A tryptophan on a loop is the most distinctive residue at this site on the target, a bacterial NADPH-dependent FMN reductase-like domain-containing protein. All structures and outcomes here are computed, and none has been checked by experiment.

Target: MSPEGPRLAVVSSSMSPTSRSRVGALACADAIRAAGGEADFLDLAEIQLLAYPRSGDDPALLDLVERFNAADGWVVATPTYNFGPSGTLLTFLHYALGSDRGAKWRPFVILTSLAGLRTAMSTDGLARTILHERAAVQVGPPLLMTAADLDSESGAVTSFFGDRIDGQMAALVAYAQAWRTSLRTDDEE

Starting minibinder: SDYFLTKKQAKKMIKYIKNYVKKNPDKISDSTKEIAKKMIEAFRANDYEKATEYIYAMLIIIIKNQ

This is the structural model for those sequences.
């Protein structure tokens, strides 16, 4: 375990190399580091997931699952398809959350990109999955990212959206530190 | 859809914060003590939305001191 601070797993679930949610996930990782945490970037584009449970013995998936479940907290980043979060993300969570790691109270943040349409259902379903399966704690509202939140010339998040990321990542890192030093050992389950 | 801590969660976070303040009195400014007071007042009033705001403010102060 690194002595410098909590380790947050940042899950990027987009398969597109130009994904807004991936840009947002990378910005979250940078903001975690700036807040004193370590960011472990879990890029789901680097593996091929089959429907649960058919990838259950895949060493690449098992590595990502182990890193996810060992983290002190999470950022979960997904594009919004019309019906919700990416199927890749949901498939990954079926593997990761079903592993019986028993880590109550772990903090998380959701980041999602929207293609000009807003759908609270994409974030509500994901939050419900994480909350009910692991009794995790959502730290603030979802970070909702549109094309307007990217600078068209640099491709980076705007300063306004970057400030929102910074504030929410500071809260996430602070909670994760409390979790790894105290709350994890006080589990009432 | 609620983004604030439950009573149980807030109680655990407040216990953590109180222990830190007890162990580190030299790192706790008067303005930080005021935030902690408001945190406890909100919790006692069952205002977990406000308690959550003050809890996160205290946690951010604590990690910056480390």
């Amino acid at each position: 375990m690194s002595p410098e601070g909590p380790r947050l797993a940042v899950v990027s679930s987009s398969m597109s190399p130009t994904s807004r949610s991936r840009v947002g996930a990378l910005a979250c990782a940078d903001a975690i580091r700036a807040a004193g945490g370590e960011a472990d970037f879990l890029d789901l584009a680097e593996i091929q997931l089959l429907a649960y449970p058919r990838s259950g013995d895949d060493p690449a998936l098992l590595d990502l699952v182990e890193r996810f479940n060992a983290a002190d907290g999470w950022v979960v980043a997904t594009p919004t398809y019309n019906f919700g979060p990416s199927g890749t993300l949901l498939t990954f969570l079926h593997y990761a959350l079903g592993s019986d790691r028993g880590a109550k109270w772990r903090p998380f943040v959701i980041l999602t990109s929207l293609a000009g349409l807003r759908t609270a259902m994409s974030t509500d379903g994901l939050a419900r999955t994480i909350l009910h399966e692991r009794a995790a704690v959502q730290v603030g509202p979802p970070l909702l990212m549109t094309a307007a939140d990217l600078d068209s010339e640099s491709g980076a998040v705007t300063s306004f959206f970057g400030d929102r990321i910074d504030g929410q990542m500071a809260a996430l890192v602070a909670y994760a530190q409390a979790w790894r030093t105290s709350l994890r050992t006080d589990d009432e389950e | 859809s609620d983004y604030f801590l439950t009573k149980k969660q807030a109680k655990k976070m407040i216990k953590y914060i109180k222990n830190y303040v007890k162990k580190n009195p030299d790192k706790i400014s008067d303005s930080t003590k005021e935030i902690a007071k408001k945190m406890i007042e909100a919790f006692r009033a069952n205002d977990y939305e406000k308690a959550t705001e003050y809890i996160y403010a205290m946690l951010i102060i604590i990690i910056k001191n480390q």

That tryptophan is the target's W105, and it meets helix 1 of the binder. Binder helix 3 lies along the target helix bearing Y175, while the binder's N-terminal loop reaches target residues Q138 to P142. Substitutions always refer to the binder, and each trial builds on the current lead, initially the starting design.

## Trial 1

K8Y/Y56M is predicted to be harmful. In the starting design, K8 in helix 1 rests against the target's W105, and Y56 in helix 3 meets its V139, A171 and Y175. The variant cannot be placed reliably, so neither substitution can be singled out.

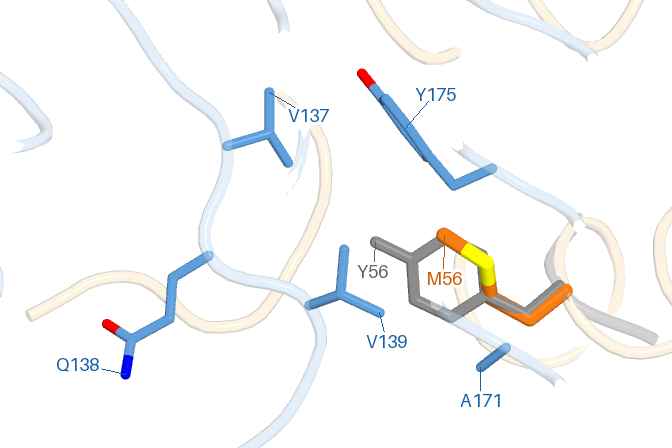
Y56M near target V139, A171 and Y175, with the old side chain gray, the new one orange and target residues blue. In every panel, a dashed line is a polar contact in that particular model; only those that persist from model to model count as bonds in the text.

## Trial 2

K12S/I63Y scores far above the starting design and becomes the current lead. In helix 1, serine keeps the lysine's contact with target W105 but gives up L183 and D186. In helix 3, Y63 retains the isoleucine's partners V173, A174 and Q177, reaches P6, and hydrogen bonds to the G36 backbone. A longer side chain with a polar tip plausibly suits this spot, though S12 may contribute too.

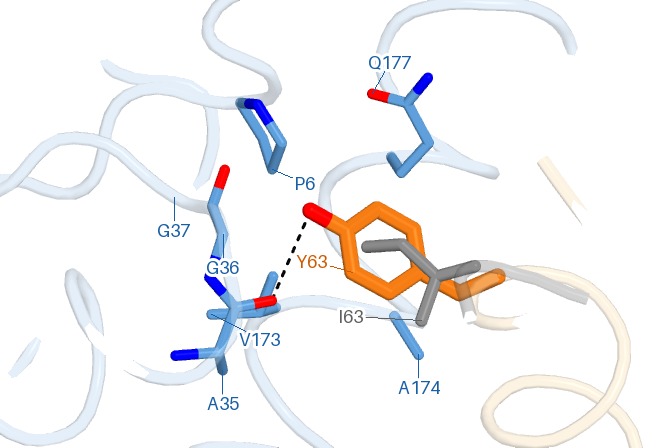
I63Y among target P6, G36, V173, A174 and Q177.

## Trial 3

Y3M/I60K is predicted to be very harmful. The lead's Y3, in the N-terminal loop, lies over target Q138, G140 and P141, and I60 in helix 3 covers A170 and A171. Removing a flat ring or putting a charge beside those alanines could each be costly, but the variant's placement is too uncertain to tell.

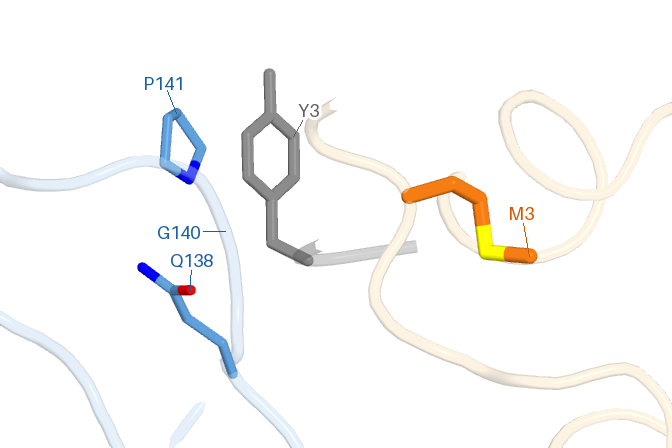
Y3M overlaid on the lead's pose, beside target Q138, G140 and P141.

## Trial 4

K8M/Y56M lands far below the current lead. M8 only grazes target W105, and M56 keeps Y175 while losing V139. Elsewhere, binder I60 loses A170 and Y63 loses P6, suggesting that helix 3 sits less snugly. Both trials with M56 score lower, although both also alter position 8.

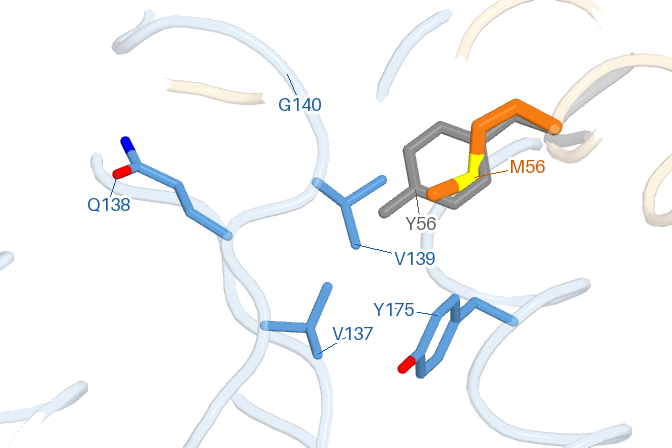
Y56M beside target V139 and Y175.

## Trial 5

K8E/Y56T is predicted to be very helpful, and both substitutions are carried forward. Glutamate stays against target W105, and later models of this design also show it forming a salt bridge with K104. T56 gives up V139 but adds a hydrogen bond to its contact with Y175. A short hydroxyl-bearing side chain may complement that tyrosine better than methionine does, though the pair shares the credit.

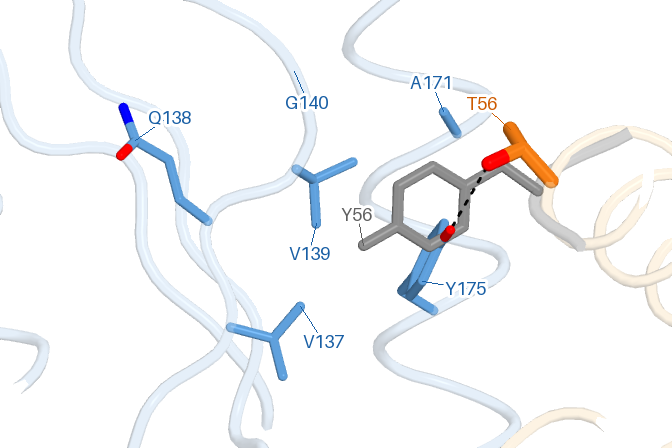
Y56T with target V139, A171 and Y175.

## Trial 6

With L5F/Y63N, the design scores far below the current lead. In the N-terminal loop, F5 presses against target V137 and Y175, which leucine only brushes. N63, however, keeps just A174, losing M1, P6, V173, Q177 and the hydrogen bonds to the A35 and G36 backbone. Binder Q9 also loses V137. Asparagine is probably too short to do the tyrosine's job.

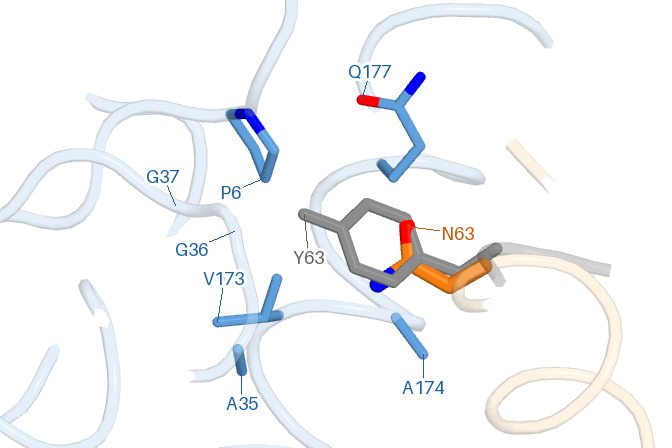
Y63N among target P6, A35, G36, A174 and Q177.

## Trial 7

F4I/M13F scores above the current lead and replaces it. Neither residue at loop position 4 touches the target consistently. In helix 1, F13 keeps the methionine's partners Y175 and L183 and adds W105, V137 and A178. Binder Y16 gains L183 and L59 gains A174, while Y3 loses P142 and Y63 loses M1. The ring filling a hydrophobic patch is the likelier explanation, although it is never tested alone.

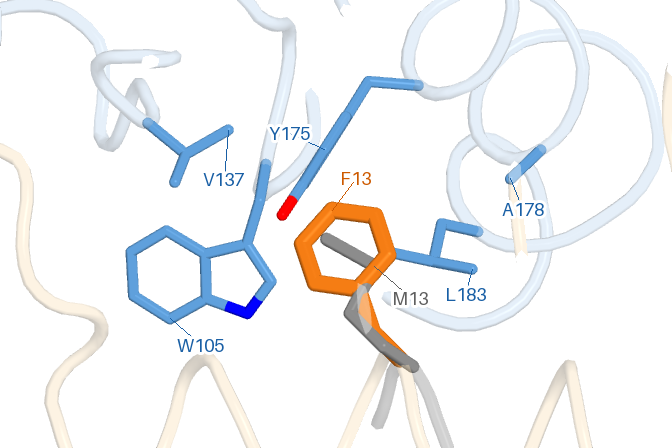
M13F amid target W105, V137, Y175, A178 and L183.

## Trial 8

The prediction for E8D/L59Q is strongly harmful. In the lead, E8 pairs with target K104 and leans on W105, while L59 in helix 3 covers A174 and Y175. Aspartate has less reach, and glutamine brings a polar amide to a largely nonpolar surface. Either might matter, but no dependable arrangement emerges to inspect.

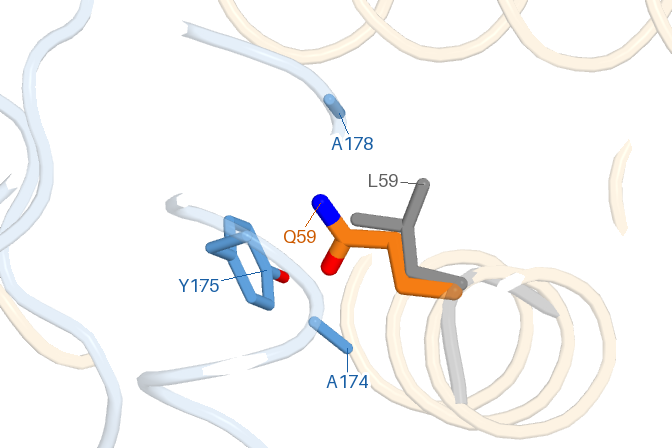
L59Q overlaid on the lead's pose, near target A174, Y175 and A178.

## Trial 9

L59I/I60Q is predicted to be harmless but no improvement, so the lead stays. I59 still meets target A174 and Y175, and Q60 still meets A171. Binder D2 gains a salt bridge with R128, while F13 loses A178 and Y63 loses its hydrogen bond to G36. Position 60 apparently tolerates a neutral polar group, at least with a hydrophobic neighbor at 59.

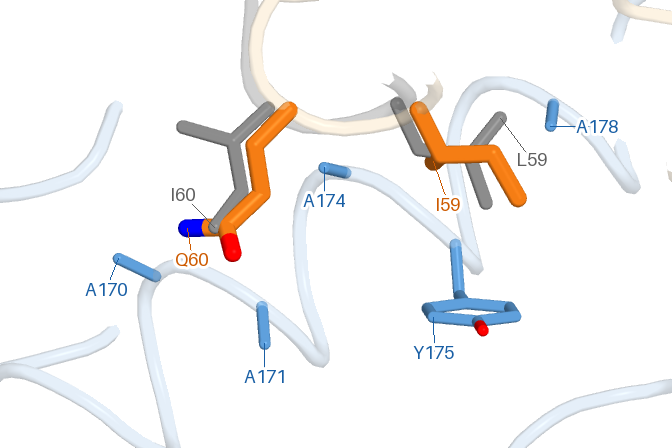
L59I/I60Q along target A171, A174 and Y175.

## Trial 10

Y3K/Y63I falls far below the current lead. It removes the ring lying over target Q138, G140 and P141, along with the hydroxyl that bonds to the A35 and G36 backbone. The variant has no trustworthy placement. Since the starting design docks with I63, losing Y3 may well be part of the problem.

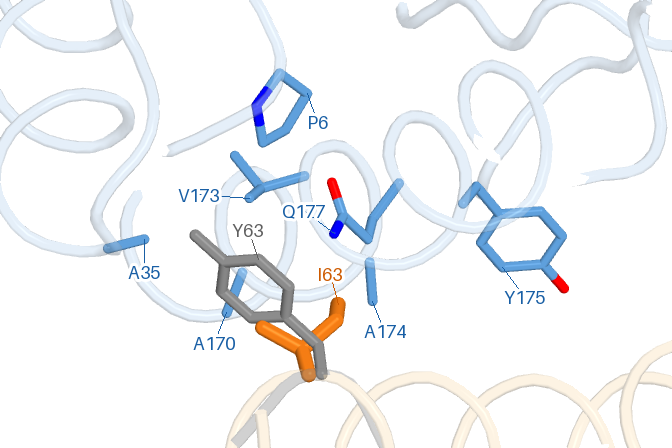
Y63I overlaid on the lead's pose, near target P6, A35, V173, A174 and Q177.

## Trial 11

E8I/L59M scores level with the current lead and is not kept. I8 touches target W105 but cannot form the K104 salt bridge, and M59 preserves contact with A174 and Y175. Binder Q9, F13 and Y16 lose V137, A178 and L183, respectively. The salt bridge therefore looks dispensable here, and methionine seems an adequate stand-in for leucine.

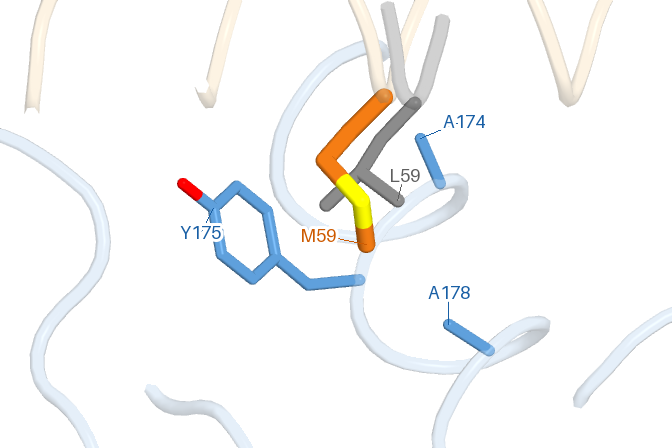
L59M beside target A174, Y175 and A178.

## Trial 12

E8T/L59Y comes out as very harmful in the prediction. T8 keeps target W105 without the salt bridge, and Y59 adds A178 to A174 and Y175. Binder F13 loses A178, and S12 trades a hydrogen bond to W105 for simple contact. The bulky ring may crowd the interface, but the contacts do not fully explain the drop, since trial 11 tolerates similar losses.

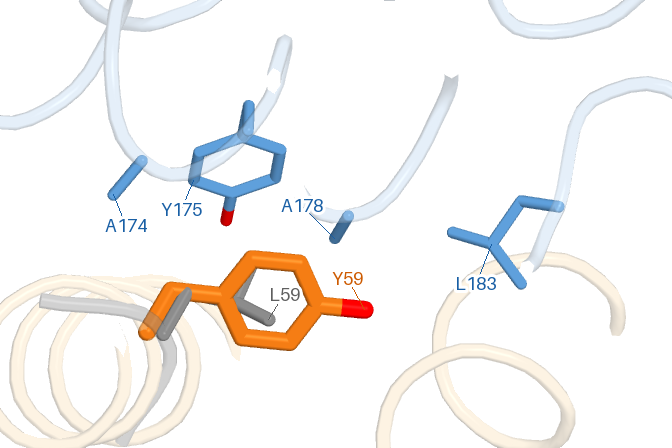
L59Y with target A174, Y175, A178 and L183.

## Trial 13

D2T/I60A makes no appreciable difference to the prediction, and the lead stands. In the N-terminal loop, T2 keeps target A127 and L131, adds R128 and hydrogen bonds to Q138, while binder Y3 regains P142. A60 leaves A171 and only skims A174. Either these gains and losses cancel, or neither position matters much.

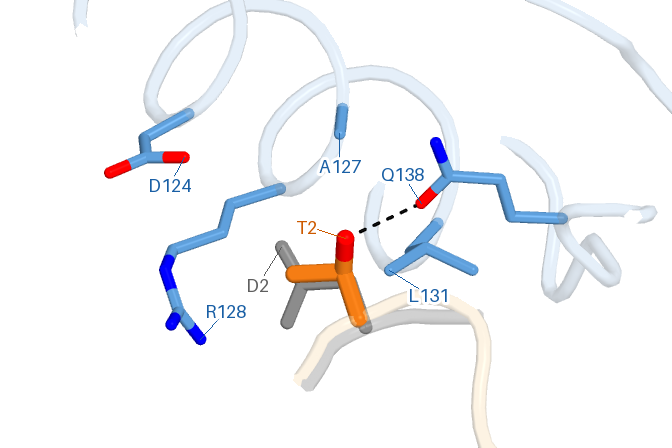
D2T near target A127, R128, L131 and Q138.

## Trial 14

E8S/Q66N is predicted to be neutral and is not carried forward. S8 lacks the salt bridge to target K104 and hardly reaches W105. At the binder's C-terminus, the shorter N66 loses the hydrogen bond to Q177 and finds no lasting partner. Both polar links appear optional, perhaps because water competes for them at the interface's edges.

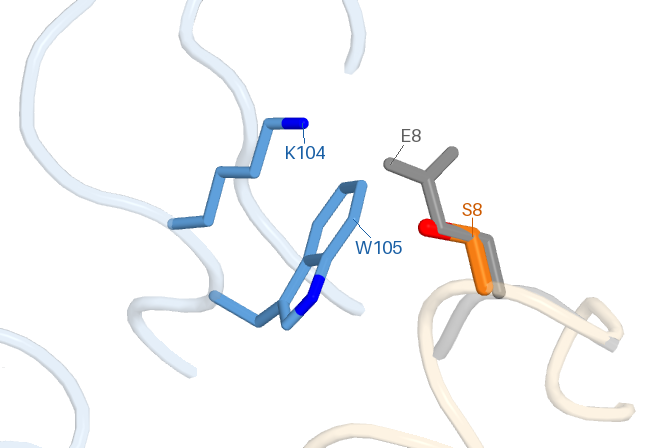
E8S beside target K104 and W105.

## Trial 15

Y16F/Y63P scores below the current lead. In helix 1, F16 keeps target A178 and S182 but loses L183. P63 gives up the tyrosine's contacts and hydrogen bonds except for a faint touch on Q177, and proline may also disturb the end of helix 3. The hydrogen bond to Q177 passes from binder Q66 to the K64 backbone, and D2 pairs with R128, but these gains apparently do not compensate.

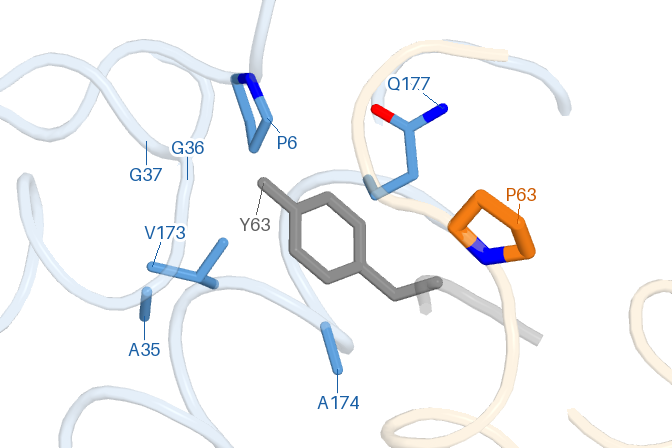
Y63P among target P6, A35, G36, V173 and Q177.

## What the target wants

The best design overall is the one from trial 7, carrying F4I/K8E/K12S/M13F/Y56T/I63Y. It scores far above the starting design, and its interface is predicted with confidence.

Final design: SDYILTKEQAKSFIKYIKNYVKKNPDKISDSTKEIAKKMIEAFRANDYEKATEYITAMLIIIYKNQ

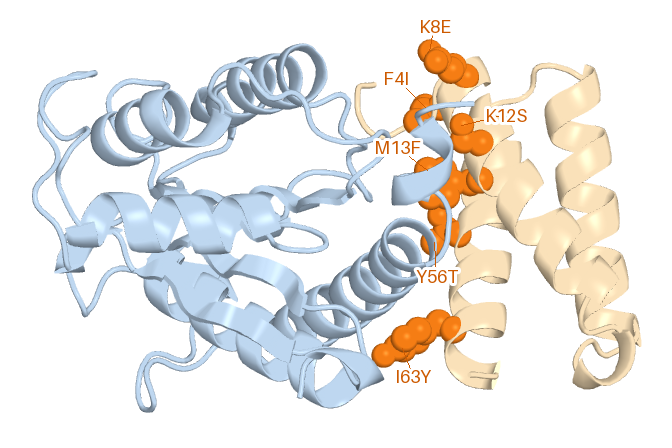
The final complex, with the target pale blue, the binder pale orange and side chains that differ from the start as orange spheres.

The predictions favor aromatic binder residues at separate spots: F13 between target W105 and Y175, Y63 reaching from V173 and Q177 to the A35 and G36 backbone, and Y3 over G140 and P141. Small hydroxyl-bearing residues appear to suit positions 12 and 56, where they hydrogen bond to W105 and Y175. Position 59 does best with a medium-sized hydrophobic side chain such as leucine, isoleucine or methionine against A174 and Y175.

There is more freedom at positions 2, 8, 60 and 66, and the salt bridge to target K104 seems optional. The predictions argue against replacing Y3 or Y63, and against methionine at 56, glutamine or tyrosine at 59, and possibly lysine at 60. Because every trial changes a pair of residues, each of these preferences remains an inference.